User: The target is an HxlR family transcriptional regulator from Actinoalloteichus, or possibly one domain of it.

Target sequence: MNEADELFLSRWYAVRSLLGDKWVPAVLMAVSAGPLRRVEILSTIRSYSLSVEWSNRLDVLHDSILTKVLKKLTDEGLLTRSQKSEVFPPHVSYGLTPAARDFVSAMSAVVDWAGRHEQVIVRARAVRDGVADVDWHGEAESQR

Starting binder, a 71-residue minibinder: SSEENKEISKKLKKIAEAMPRASKEELEEIKKELESLLEQVESAGDKSAEAKAVIIRIKFLLFMVDNKLAQ

Computed backbone of the complex, before any changes:
């Protein structure tokens, strides 16, 4: 195995690790159009219509979890944290760093892949959830 | 109003569903529709949390359309 192959694999695993918390993509998406305050990020994520076949439909983002994710992403260099000290009480905003913006942009190709291969995503979810008796080879999509 | 925001959200869902297979021409049409929806929500002057969330979602989709058109 040459060094280029090892580098490709190590970078793939690095990206996977970066996305390890389930709320990371939602936070990055929420701030992609510009900096937001914490309360705006929370309300935006809660407003997402997740038809939500990738996770438990009863999961709701709680304040304490958002605080942890915001700190983690800021410490990792994916978010900027900005505080206006001239206003009382202080206003804190979070925005994407240039690297995080590039990352979200790059992820669009992967998200598009998922949209074009929706049957793979549905099958993977069924396997994860233990619904394995469906014959994917013989069924029309409209029957599911 | 809440009804207007719900109608816009339905349109945004349809746009998001179409984007993975959209041609360059379709992306340009989607961009124009998103810009029109943004103007509609902003001109209504609705300052509710629901309207603000809709604005953020429109701007996110505009960001993604621009990325796709730049490729």
């Amino acid at each position: 195995m040459n060094e280029a192959d090892e580098l490709f694999l190590s970078r793939w695993y690095a990206v996977r690790s970066l996305l390890g918390d389930k709320w990371v993509p939602a936070v990055l998406m929420a701030v992609s159009a510009g900096p937001l305050r914490r309360v705006e990020i929370l309300s935006t994520i809660r407003s997402y219509s997740l038809s939500v076949e990738w996770s438990n439909r009863l999961d709701v983002l709680h304040d304490s979890i958002l605080t942890k994710v915001l700190k983690k992403l800021t410490d990792e260099g994916l978010l900027t944290r900005s505080q206006k000290s001239e206003v009382f009480p202080p206003h804190v905003s979070y925005g994407l760093t240039p690297a995080a913006r590039d990352f979200v942009s790059a992820m669009s190709a992967v998200v598009d892949w998922a949209g074009r291969h929706e049957q793979v995503i549905v099958r993977a979810r069924a396997v994860r959830d233990g619904v394995a008796d469906v014959d994917w080879h013989g069924e029309a999509e409209s029957q599911r | 109003s809440s009804e207007e925001n719900k109608e816009i959200s339905k349109k945004l869902k349809k746009i998001a569903e179409a984007m993975p297979r959209a041609s360059k021409e379709e992306l340009e049409e989607i961009k124009k529709e998103l810009e029109s929806l943004l103007e509609q929500v902003e001109s209504a002057g609705d300052k509710s949390a629901e309207a603000k969330a809709v604005i953020i979602r429109i701007k996110f989709l505009l960001f993604m359309v621009d990325n796709k058109l730049a490729q």

What is the site like?

Model: It is mostly helical, drawing on target residues between M29 and Y48 and between R101 and R116. Every structure and binding verdict here comes from computation, not experiment. Each variant mutates the parent, the best binder so far, which at the outset has no reliable pose on the target.

User: Take K to Y at position 68, in binder helix 3, with no established contacts. Would this variant bind better or worse than the parent?

Model: Worse, by prediction. It also lacks a reliable pose, so contacts cannot explain why.

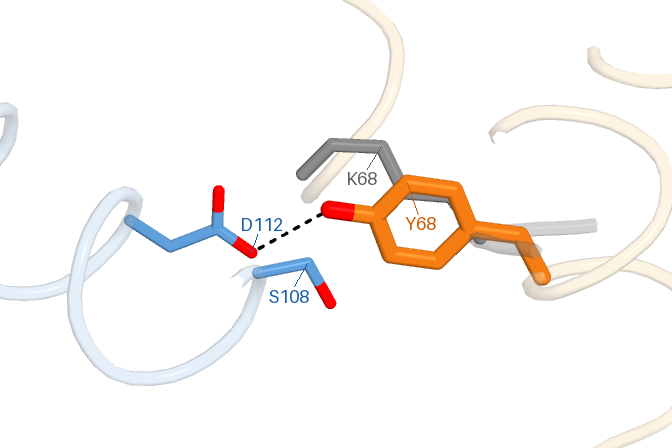
K to Y at position 68 near target S108 and D112, with the old side chain gray, the new one orange and target residues blue. These views use one predicted model apiece and draw its polar contacts as dashes; the description keeps to bonds found in a majority of the models.

User: Can N to W at position 67, a neighbor also without known partners, be regarded as beneficial?

Model: No, it is predicted to be inconsequential. The tryptophan lies against target S108, A109 and D112, but brings no gain and is not kept.

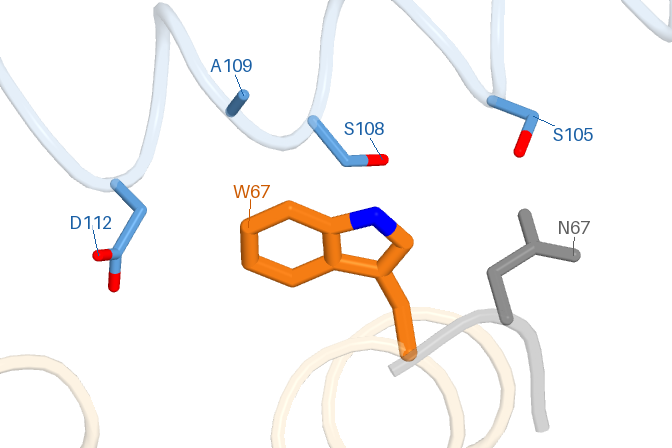
N to W at position 67, with target S105, S108, A109 and D112.

User: Would Q to E at position 71, the binder's tail, with no known contacts, make a stronger or weaker candidate?

Model: Neither; it seems equivalent in the model. The pose remains uncertain, and the parent stays.

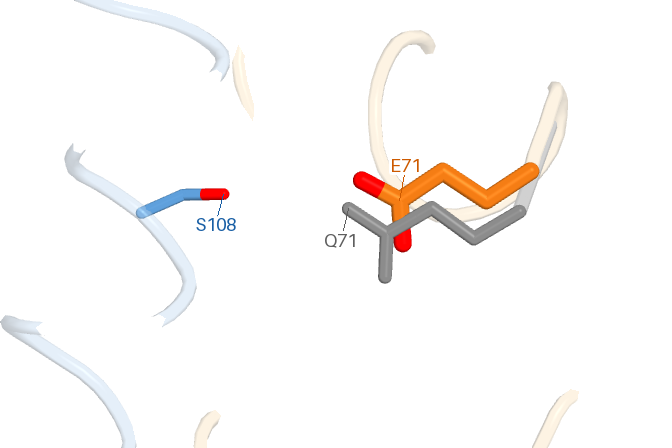
Q to E at position 71, with target S108.

User: F60, in helix 3, has no defined partners either. Is binding better after F to H at position 60?

Model: No, it is computed to be worse, still without a settled pose. A more polar ring may be unwelcome here.

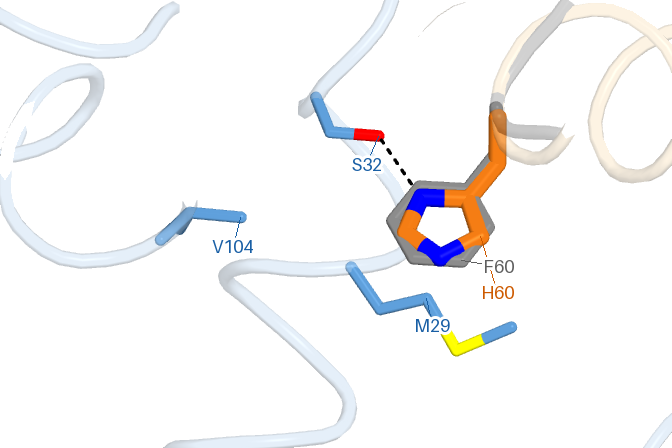
F to H at position 60, with target M29, S32 and V104.

User: What about A to L at position 53 with I to L at position 56, both in helix 3 and without established contacts? Better or worse?

Model: Worse than the parent, as predicted. No dependable pose emerges, and neither mutation can be singled out.

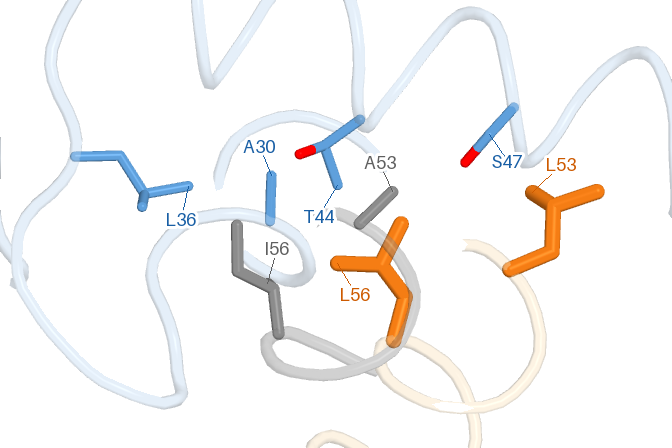
A to L at position 53 and I to L at position 56, with target A30, L36, T44 and S47.

User: In helix 1, M19 has no known partner. Is M to K at position 19 beneficial?

Model: Yes, the predicted benefit is large, and this becomes the parent. The binder now has a credible pose, with K19 forming a salt bridge to target D112. That charge pairing, impossible for methionine, probably anchors it.

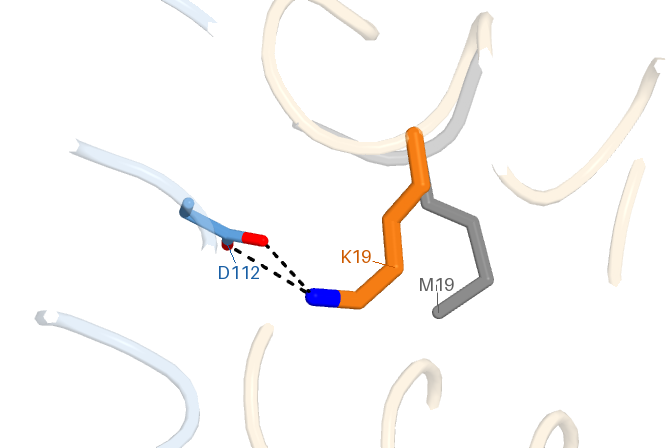
M to K at position 19, with target D112.

User: Binder P20, in helix 1, rests on target D112 and G115, while A49, in helix 3, grazes target S43. Do P to D at position 20 and A to G at position 49 make a stronger or weaker candidate?

Model: Much weaker, it seems, and the model loses its pose. Aspartate could repel D112, and glycine could loosen the helix; either might be responsible.

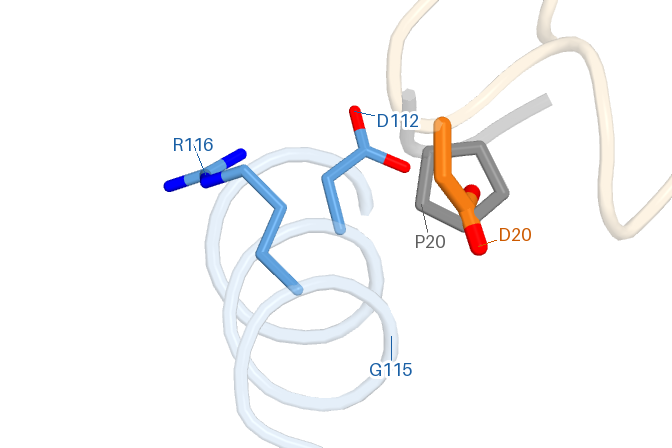
P to D at position 20, with target D112, G115 and R116.

User: Binder R21, in helix 1, hydrogen-bonds to the backbone of target G115 and R116 and leans on R116. K68 pairs with target D112, though close to the like-charged R116. Is binding better after R to E at position 21 plus K to L at position 68?

Model: No, it is predicted to be far worse, with no trustworthy pose. Glutamate cannot donate those hydrogen bonds and leucine cannot form a salt bridge, so both may contribute.

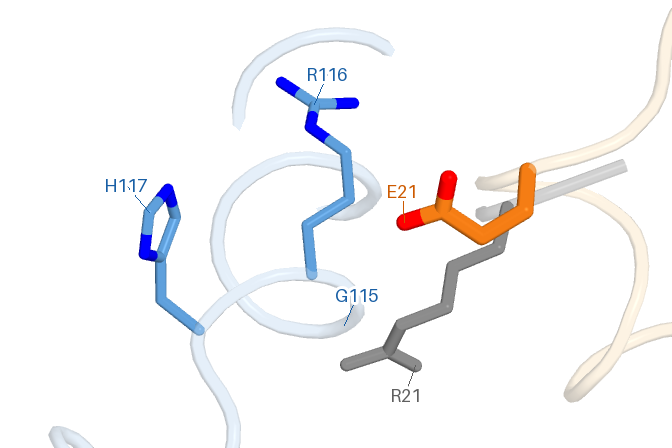
R to E at position 21, with target G115, R116 and H117.

User: Binder A53 just brushes target T44 and S47. N67 sits against target S105, hydrogen-bonding to its backbone and to S108. Would A to V at position 53 with N to S at position 67 bind better or worse?

Model: Better, by prediction, and both carry forward. V53 packs against target S43 and T44, while S67 touches and hydrogen-bonds to S105. Binder K19 gains a hydrogen bond to S108, I56 reaches A33 and M64 reaches V104, though F60 leaves S32. The helix may seat more snugly, but the credit cannot be divided.

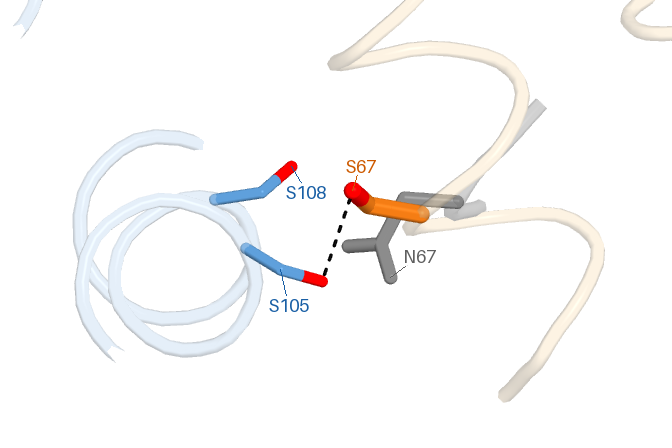
N to S at position 67, with target S105 and S108.

User: With that serine bonded to target S105, is S to D at position 67 beneficial?

Model: No, it is predicted to be highly detrimental. Aspartate keeps the S105 contacts, and binder F60 regains S32, but I56, F63 and M64 lose their packing on target A33, S105 and V104, respectively. Since neutral residues are tolerated here, the cost may be a partly buried negative charge near target D112.

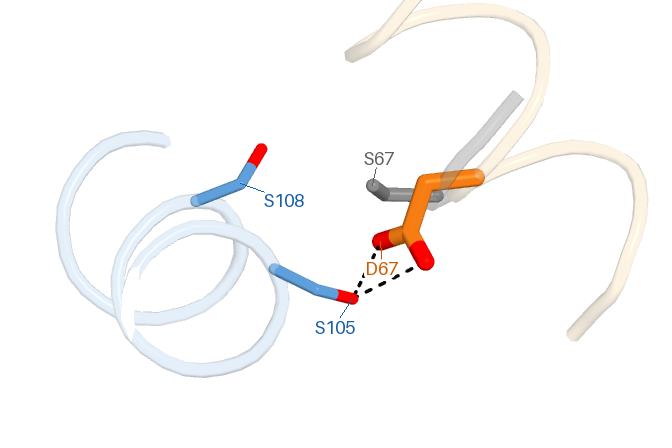
S to D at position 67, with target S105 and S108.

User: In helix 3, R57 skims target S47 and Y48, and F63 nestles among target S32, R101, V104 and S105. Is R to Y at position 57 with F to E at position 63 stronger or weaker?

Model: Far weaker, the model suggests, with no dependable pose. Replacing a well-packed ring with a charge is plausibly costly, but the tyrosine may share the blame.

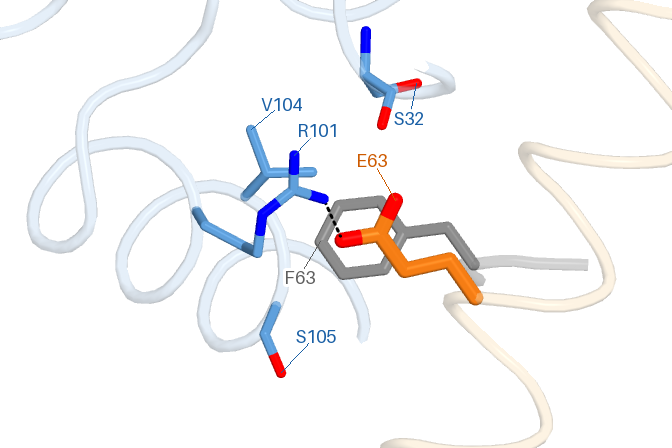
F to E at position 63, with target S32, R101, V104 and S105.

User: Binder K19 bonds to target S108 and D112. Is binding better after K to N at position 19?

Model: No, it is expected to be worse. Asparagine makes no lasting target contact, and binder M64 slips off V104. It is probably too short, and it lacks the charge to pair with D112.

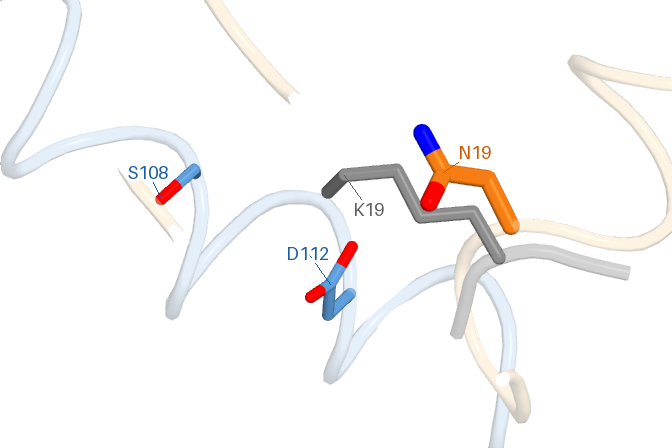
K to N at position 19, with target S108 and D112.

User: Binder I56 lies against target A33, L36 and T44. Would I to W at position 56 bind better or worse?

Model: Worse, in the prediction. Tryptophan contacts target M29, A30, T44 and Y48 and hydrogen-bonds to the A30 backbone, while binder P20 gains a backbone bond to R116. However, V53 shifts from S43 and T44 to S47, and K19 loses S108. The bulky ring seems to displace its neighbors.

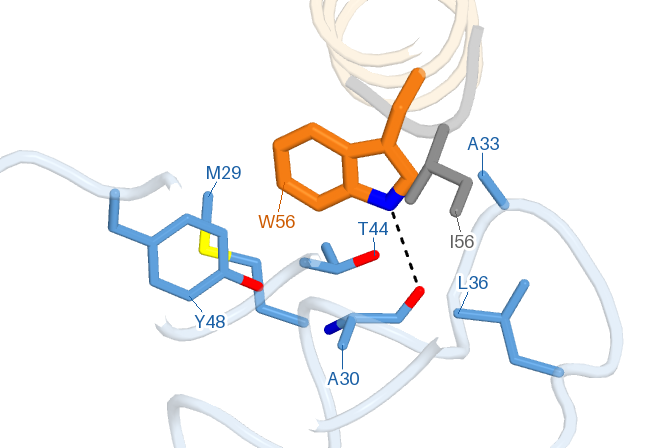
I to W at position 56, with target M29, A30, A33, L36, T44 and Y48.

User: Both K19 and K68 pair with target D112, and K19 also bonds to S108. Is K to L at position 19 with K to R at position 68 beneficial?

Model: No, the computed effect is strongly detrimental. R68 preserves its salt bridge, but L19 finds no steady partner. Binder V53 loses target S43 and T44 and I56 loses A33, despite added contacts from P20 and F60. Losing K19 is the likely cause, given the asparagine result, although arginine is not tested alone.

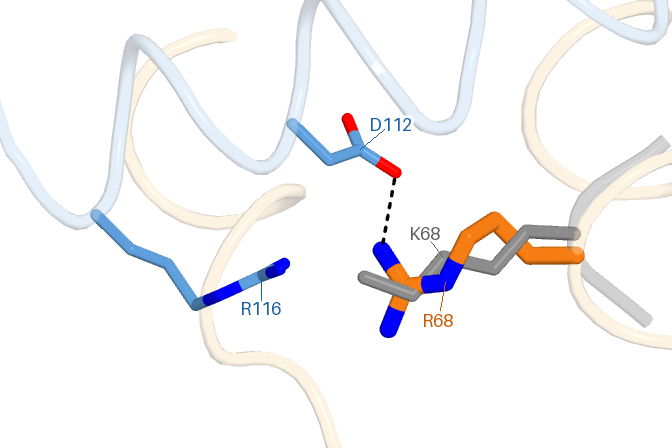
K to R at position 68, with target D112 and R116.

User: P20 rests on target D112 and G115, and R57 lightly touches target S47 and Y48. Is P to T at position 20 with R to Q at position 57 stronger or weaker?

Model: Much weaker, it appears, as the predicted pose becomes unreliable. Proline's rigidity or arginine's reach may be missed; this pair cannot tell us which.

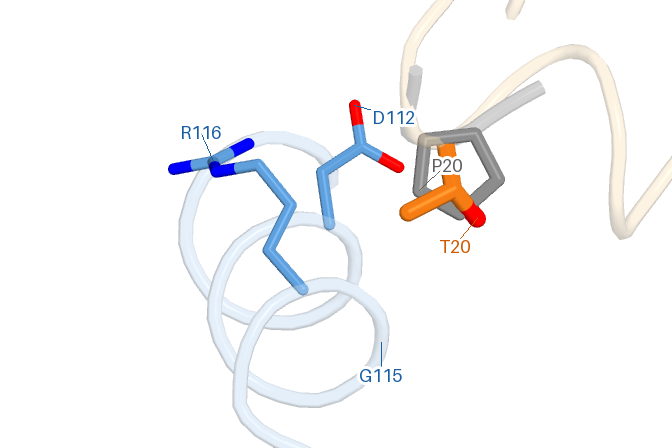
P to T at position 20, with target D112, G115 and R116.

User: Binder F60 packs against target M29. Is binding better after F to I at position 60?

Model: Far better by prediction, yes, and this is the new parent. I60 fits against target M29, A30 and A33. Binder I56 trades A33 for E40, M64 leaves S108, and P20 gains a backbone hydrogen bond to R116. A compact, branched side chain probably suits this nonpolar patch better than the ring of phenylalanine or histidine.

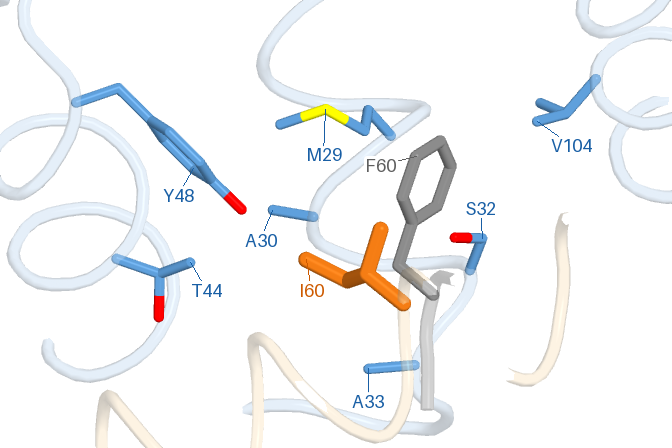
F to I at position 60, with target M29, A30, S32, A33 and V104 among the residues drawn.

User: P20 now has that bond to target R116, besides touching D112 and G115. Would P to R at position 20 bind better or worse?

Model: Far worse, according to the model. Arginine only grazes target G115. Binder K19 loses both S108 and D112, and R21 loses its bond to the R116 backbone, though M64 reaches M29. Proline likely holds its neighbors in position, which fits the aspartate and threonine variants too.

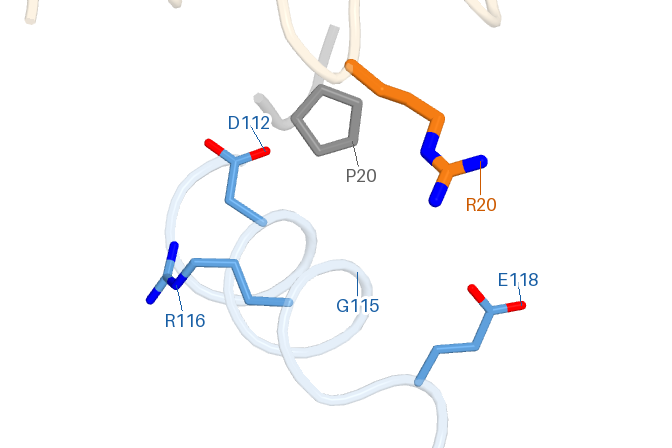
P to R at position 20, with target D112, G115, R116 and E118.

User: Binder E28, in helix 2, has no persistent target contact. Is E to K at position 28 beneficial?

Model: No, it is predicted to make little difference, and is not kept. Lysine finds no partner either, presumably because this position lies outside the interface.

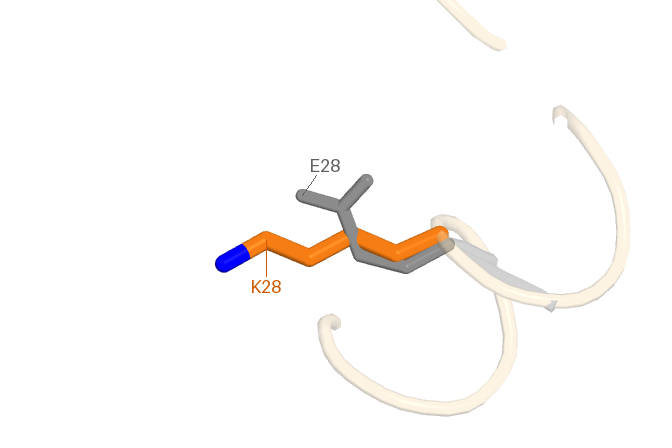
E to K at position 28, with no target residue close enough to draw.

User: R57 now lies against target Y48. Is R to V at position 57 stronger or weaker?

Model: Far weaker, it seems, with no reliable predicted pose. Arginine's long, charged side chain may suit the tyrosine ring, and both earlier variants replacing it also fare badly. Still, that modest contact hardly explains so large a drop.

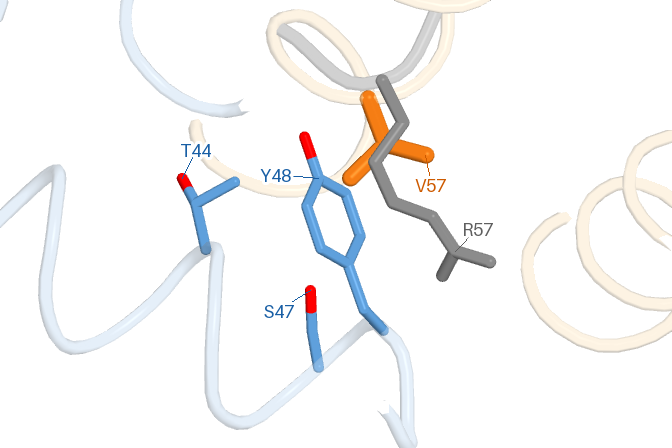
R to V at position 57, with target T44, S47 and Y48.

User: Which design is best overall?

Model: The one carrying M to K at position 19, A to V at position 53, F to I at position 60 and N to S at position 67. It is predicted to bind far better than the start, with a confidently modelled interface.

Final sequence: SSEENKEISKKLKKIAEAKPRASKEELEEIKKELESLLEQVESAGDKSAEAKVVIIRIKILLFMVDSKLAQ

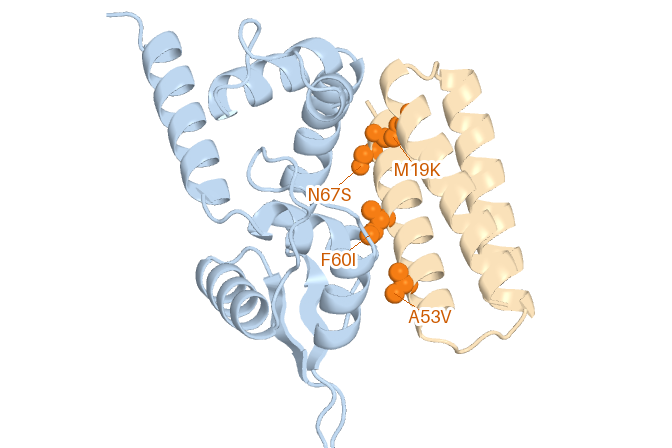
The final complex, with the target pale blue, the binder pale orange and side chains that differ from the start as orange spheres.

User: What does this target want from a binder?

Model: The predictions favor positive charge around target D112, from binder K19 and K68, with rigid P20 beside R21, which bonds to the backbone of target G115 and R116. Along helix 3, they favor compact hydrophobic side chains: V53 on target S43 and T44, I56 on L36, E40 and T44, and I60 on M29, A30 and A33. Binder R57 meets Y48, K59 meets A33, F63 and M64 cover V104, and a small, neutral S67 bonds to S105. The support for R21, V53, F63 and S67 comes largely from paired mutations, so it is less certain.

The predictions argue against losing the charge at position 19, replacing P20 or R57, placing tryptophan at 56 or a ring at 60, and putting an acid at 67.